Designing a minibinder against ribosomal protein uL22

The site on uL22, a large ribosomal subunit protein from Myxococcota, poses a problem of mixed chemistry. Leucines and alanines lie among acidic and basic side chains on a mostly helical surface, so a binder has to cover nonpolar patches while leaving the neighbouring charges with water or a partner. All structures and outcomes here are computed predictions, and none has been verified by experiment.

Target sequence: MEAIAKARFQRISVRKARIILDMVRGKNVALALDELRFTNKAAAPIVEKLLSSAVANFENKYQQADLDKLVISRAFADKAPDQHMRRWRPRAQGSASRIQKGMSHLTVVISDGAGEEV

Starting binder: GPSLRDVLLPILVEKTVERDQGLIDDDDPGYQAAYRAAAAYFRSKYGDDFPRYLQALDEGIAAIARHQ

The binder has 68 residues and three helices, and the first two face the target. Replacements are always in the binder. Each round is built on and compared with the reference, the best design up to that point.

Round 1. In the S3F, R36I, Y41F variant, the binder's predicted hold on the target is far weaker. The variant has no reliable placement, so only the old contacts can guide us. On helix 2, binder R36 hydrogen-bonds to target N57, and binder Y41 lies against target L67 and hydrogen-bonds to target D68. Isoleucine and phenylalanine cannot make these side-chain bonds. Binder S3, in the opening loop, only grazes the target but becomes much bulkier. The three effects cannot be separated.

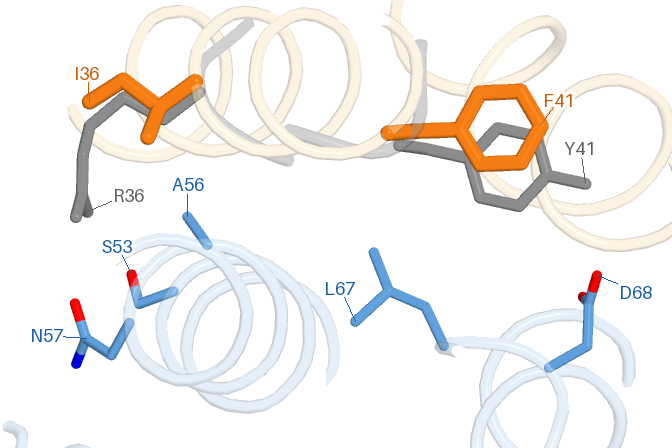
R36I and Y41F laid onto the reference pose near target A56, N57, L67 and D68, with old side chains gray, new ones orange and target residues blue. Throughout, dashed lines are the polar contacts of just the one model drawn; the discussion ignores those that don't recur across predictions.

Round 2. Given I11R, K45R and P51E, the variant is expected to fall far short of the reference in binding the target. It finds no dependable pose. Binder I11, on helix 1, sits against target L33, R37 and E48. An arginine here would bring charge up to the leucine and close to another arginine, which makes it a plausible cause. K45R keeps its charge near target D68, and binder P51 has no lasting target contact, though neither can be cleared.

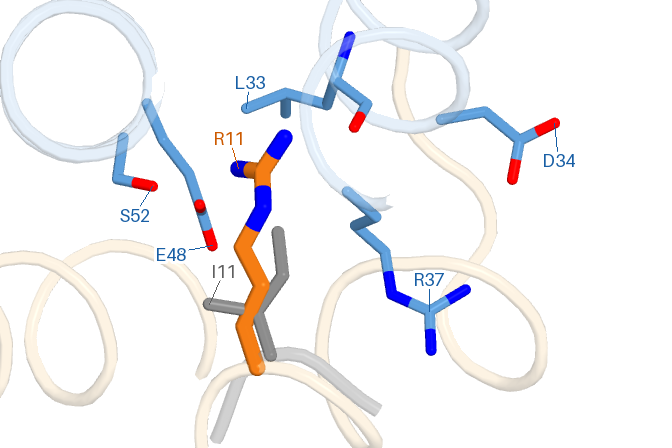
I11R laid onto the reference pose near target L33, R37 and E48.

Round 3. P10R and E59R come next, and together they improve predicted binding. On helix 1, binder R10 leans on target R37 as the proline did, now with like charges close together. Binder position 59, on helix 3, stays clear of the target. Binder L4 loses its backbone hydrogen bond to target D68, and binder V7 loses touch with target A30. These contacts do not explain the gain, although removing a proline may steady helix 1. Both replacements enter the reference.

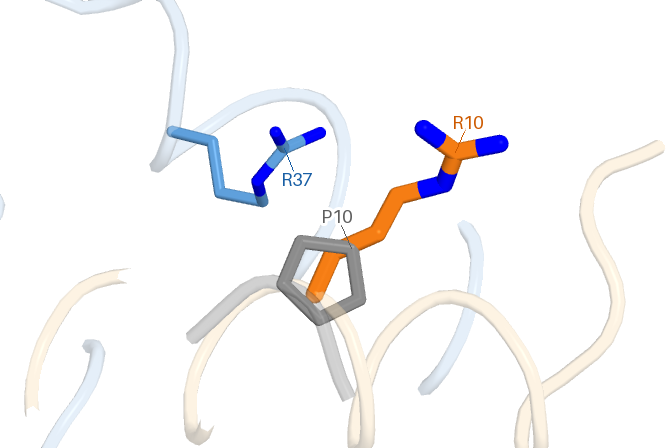
P10R beside target R37.

Round 4. The replacements are A33F and S44A, and the result is modelled as a far looser binder than the reference. No trustworthy pose emerges. Both positions are on helix 2, where binder A33 meets target K49 and binder S44 meets target L67. A phenyl ring may not fit where a methyl group sat, but the loss of the serine hydroxyl could also matter.

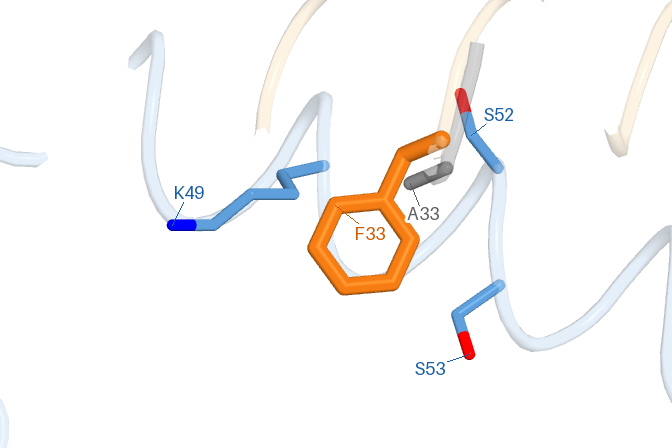
A33F near target K49, S52 and S53.

Round 5. With R36M and S44K present, the binder's hold is predicted to loosen greatly. Binder M36 only brushes target A56 and lacks the bond to target N57. Binder K44 leaves target L67 for E59 and A65 and hydrogen-bonds to the backbone of target Q64. Binder L4 regains its backbone bond and binder P29 settles against target K49. However, binder Y41 slips off target D68, and two salt bridges go: binder R43 to target E59, and binder K45 to target D68. The long lysine may be displacing this end of helix 2.

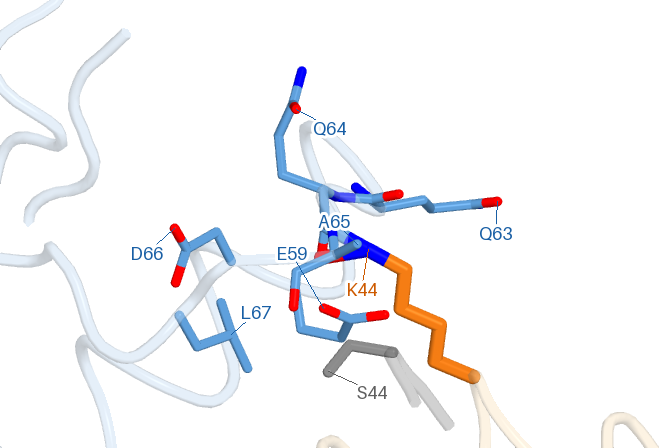
S44K near target E59, Q64, A65 and L67.

Round 6. In the I11G, Y41F, S44G variant, the computed hold on the target is much weaker. The binder cannot be placed with confidence. All three replacements remove something from the interface: the side chain covering target L33, the hydroxyl bonded to target D68, and the serine next to target L67. Glycines also tend to destabilize helices, so the fold may suffer too.

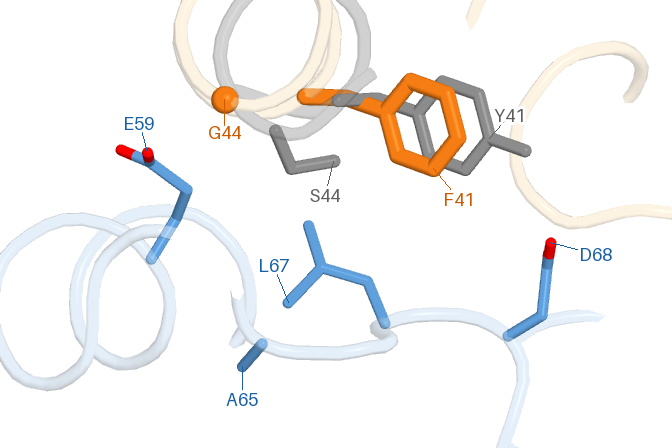
Y41F and S44G near target L67 and D68.

Round 7. Given P29E, the variant is expected to roughly equal the reference. Binder P29, at the start of helix 2, has only a faint contact with target K49, whereas the glutamate forms a salt bridge with it. An ion pair at the edge of an interface competes with water, which may be why it adds so little. P29E is not carried forward.

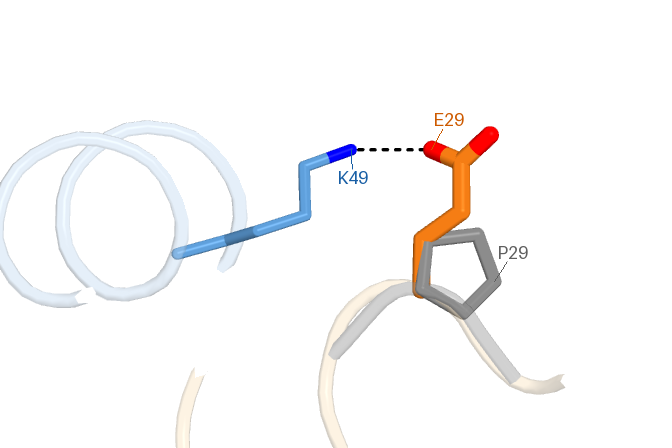
P29E beside target K49.

Round 8. V17R, R52V and I64V are examined together, and they improve predicted binding. Binder position 17 is on helix 1, positions 52 and 64 are on helix 3, and none has a lasting target contact before or after. The one interface change is that binder P29 now rests against target K49. The benefit may come through the binder's own shape, and no single replacement can be credited. All three join the reference.

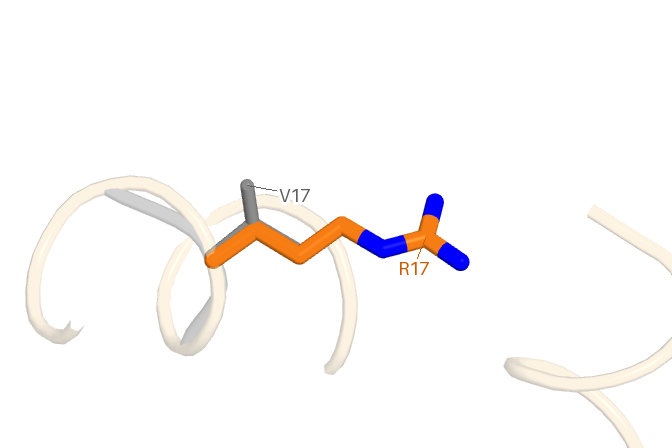
V17R, with no target residue close enough to be drawn.

Round 9. R36L is evaluated alone, and the result is predicted to bind about as tightly as the reference. The arginine lies against target A56 and hydrogen-bonds to target N57, while the leucine merely skims A56. That bond therefore appears dispensable, which suggests that losing it does not account for rounds 1 and 5. The reference keeps R36.

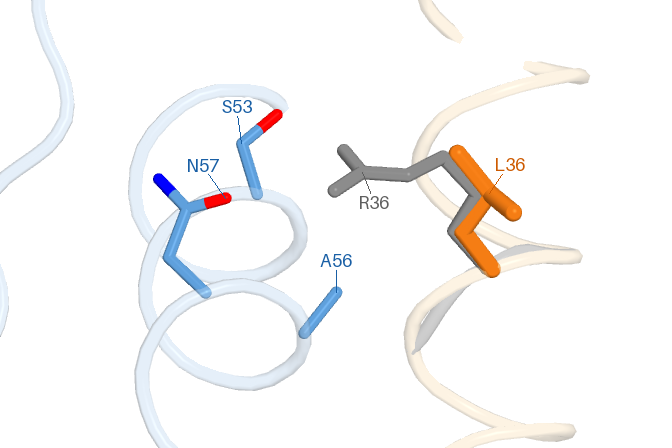
R36L near target S53, A56 and N57.

Round 10. With L8I, A33R and A34I, the binder's hold is expected to loosen sharply. No credible pose is found. Binder L8 lightly touches target L33 and V55, binder A33 meets target K49, and binder A34 just reaches target S52. Enlarging both alanines could hold helix 2 away from the target, and the arginine would also face the positive K49. A contribution from the altered branching at binder position 8 cannot be excluded.

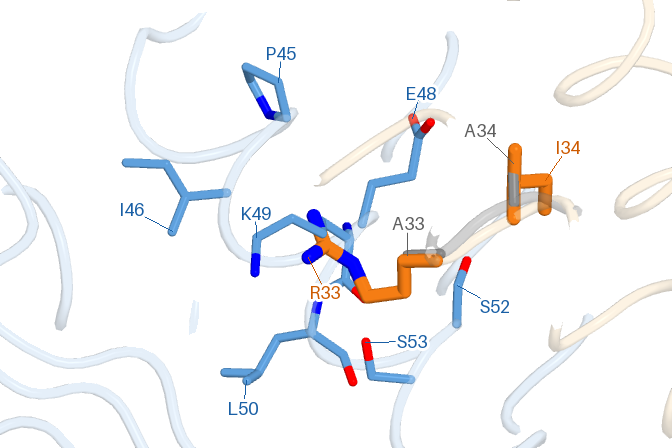
A33R and A34I laid onto the reference pose near target E48, K49, S52 and S53.

Round 11. In the P29S, R36E variant, the predicted hold is essentially unchanged. Binder S29 keeps the contact with target K49 and adds a hydrogen bond, while binder A33 loses touch with that lysine. Binder E36 has only marginal contact with target A56 and no bond to N57. A gain and a loss could be cancelling, but rounds 7 and 9 suggest that both positions are simply tolerant. Neither replacement is kept.

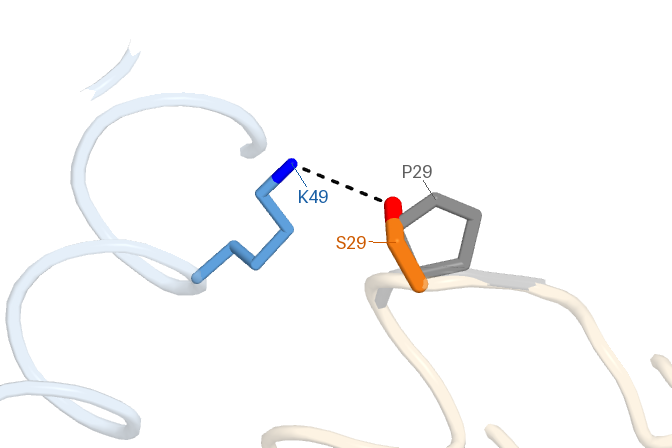
P29S beside target K49.

Round 12. Given P29I, R43E and Q68E, the variant is expected to fall short of the reference. Binder I29 contacts target K49 as the proline does, and the binder's terminal residue 68 still only grazes target R37. The clear change is on helix 2, where the salt bridge from binder R43 to target E59 gives way to two glutamates close together. Their repulsion is the likeliest cause, though R43E is not tested alone.

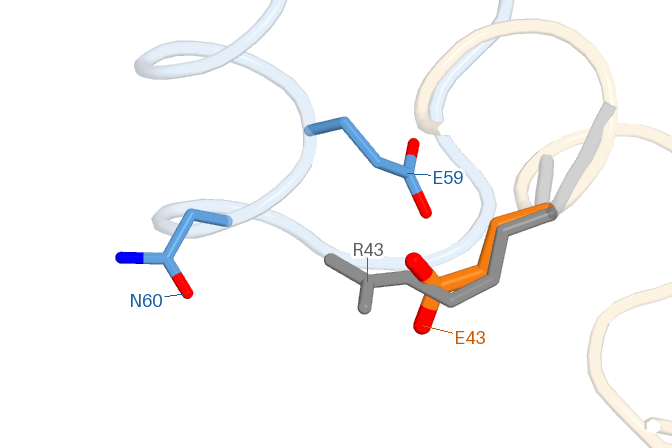
R43E near target E59 and N60.

Round 13. L4F, A33V and Y41F are taken together, and they severely impair predicted binding. The variant has no reliable pose. Binder L4 fits against target A30 and L67, where a rigid ring may be too large. Valine adds bulk facing target K49, and Y41F again removes the hydroxyl that bonds to target D68. Any of these could be responsible.

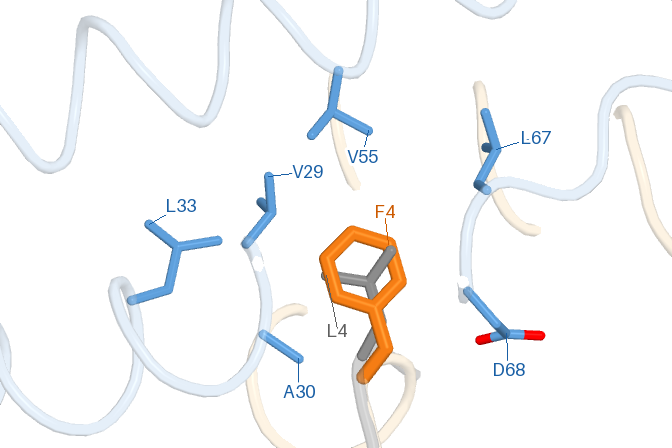
L4F laid onto the reference pose near target A30, L33 and L67.

Round 14. The replacement is I11V, and the result is modelled as about as tight a binder as the reference. Binder V11 keeps the contacts with target R37 and E48 but no longer reaches L33, and binder E14 comes near the like-charged target E48. A branched nonpolar side chain seems sufficient here even when shortened, whereas the arginine and glycine of rounds 2 and 6 depart from that chemistry. The reference retains I11.

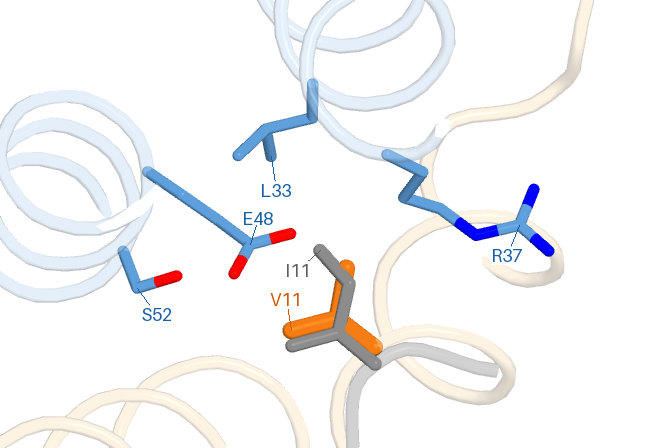
I11V near target L33, R37 and E48.

Round 15. Provided A40R and K45S are present, the binder's hold is predicted to loosen greatly. Binder A40 sits against target A56 and E59. The arginine instead stretches across target E59 and L67 and hydrogen-bonds to the backbone of target A65. Binder S45 gives up the salt bridge to target D68. Although binder L4 regains its backbone bond, binder Y41 loses its contacts with both target L67 and D68. As in round 5, new bonds seem poor compensation for dislodging the tyrosine.

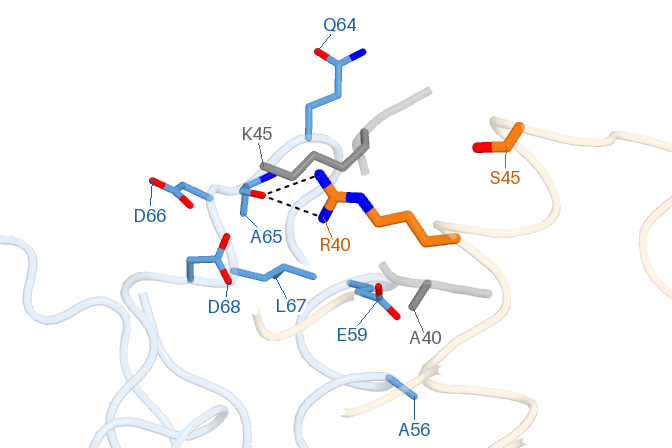
A40R and K45S near target E59, A65, L67 and D68.

Round 16. In the L4F, A40K, S44A variant, the computed hold is far weaker. No dependable pose is obtained. Binder L4 and S44 both border target L67, and the lysine puts a long chain in the alanine's place beside target A56 and E59. Crowding at positions 4 and 40 would agree with rounds 13 and 15, but remains an inference.

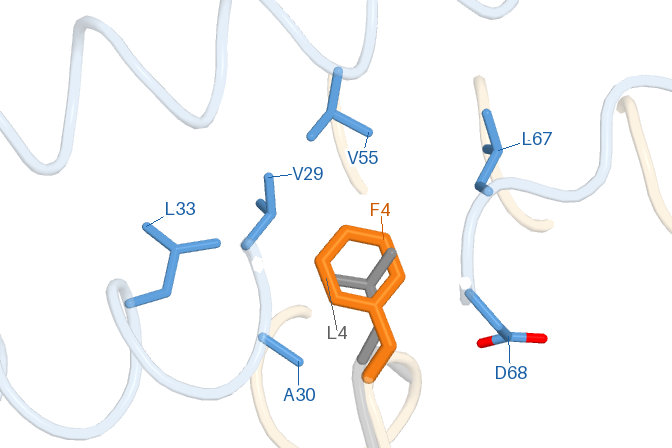
L4F laid onto the reference pose near target V29, A30 and L67.

Round 17. Given F50R, the variant is expected to surpass the reference in binding the target. Binder position 50 is on helix 3, and neither side chain makes steady contact with the target. The contacts offer no explanation, so an effect on the binder's own structure or charge is only a possibility. F50R is carried forward.

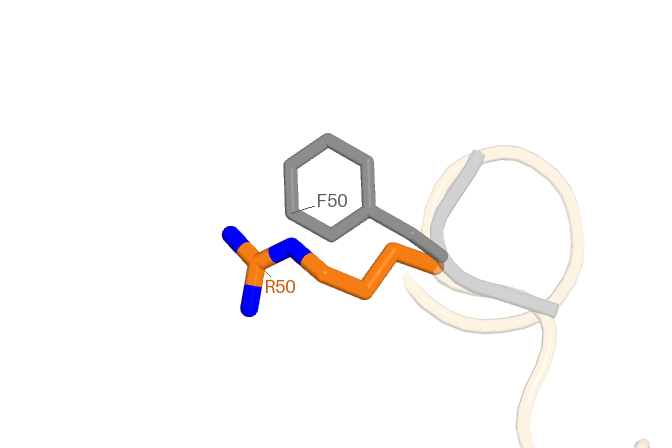
F50R, with no target residue close enough to be drawn.

The round 17 design is the best overall, carrying P10R, V17R, F50R, R52V, E59R and I64V. It has a confidently modelled interface and is predicted to bind far better than the starting binder.

Final binder: GPSLRDVLLRILVEKTRERDQGLIDDDDPGYQAAYRAAAAYFRSKYGDDRPVYLQALDRGIAAVARHQ

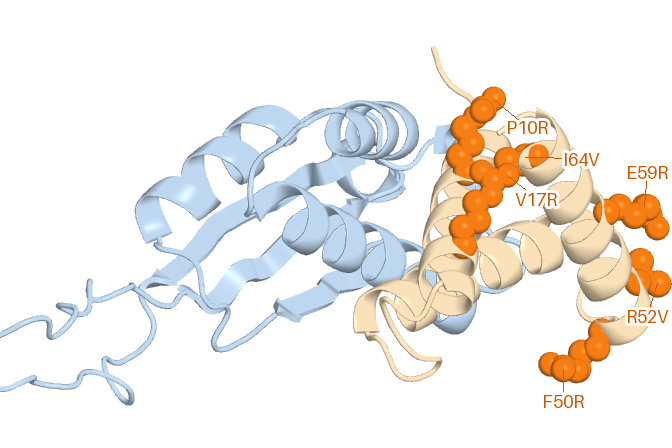
The final complex, with the target pale blue, the binder pale orange and the side chains that differ from the start as orange spheres.

The predictions favor keeping the starting contact face nearly intact. On helix 1, that means aliphatic side chains: binder L4 against target A30 and L67, V7 against target L33 and D34, and isoleucine or valine at 11 by target R37 and E48. On helix 2, they favor small residues at binder 33, 37, 40 and 44, close to target K49, S52, A56 and L67 respectively. Binder Y41 spans target L67 and D68, flanked by positive R43 and K45, which pair with target E59 and D68. Most of these preferences are inferred from combined replacements, and V7 and A37 are never varied.

Binder positions 29 and 36 accept several chemistries with little predicted change. Apart from R10, which sits against target R37 despite the like charge, every retained replacement lies away from the target, so the rest of the binder is worth exploring. The predictions argue against added bulk at binder 4, 33, 40 or 44, arginine or glycine at 11, an acid at 43, and changes that strip Y41 of its hydroxyl or pull it off target D68.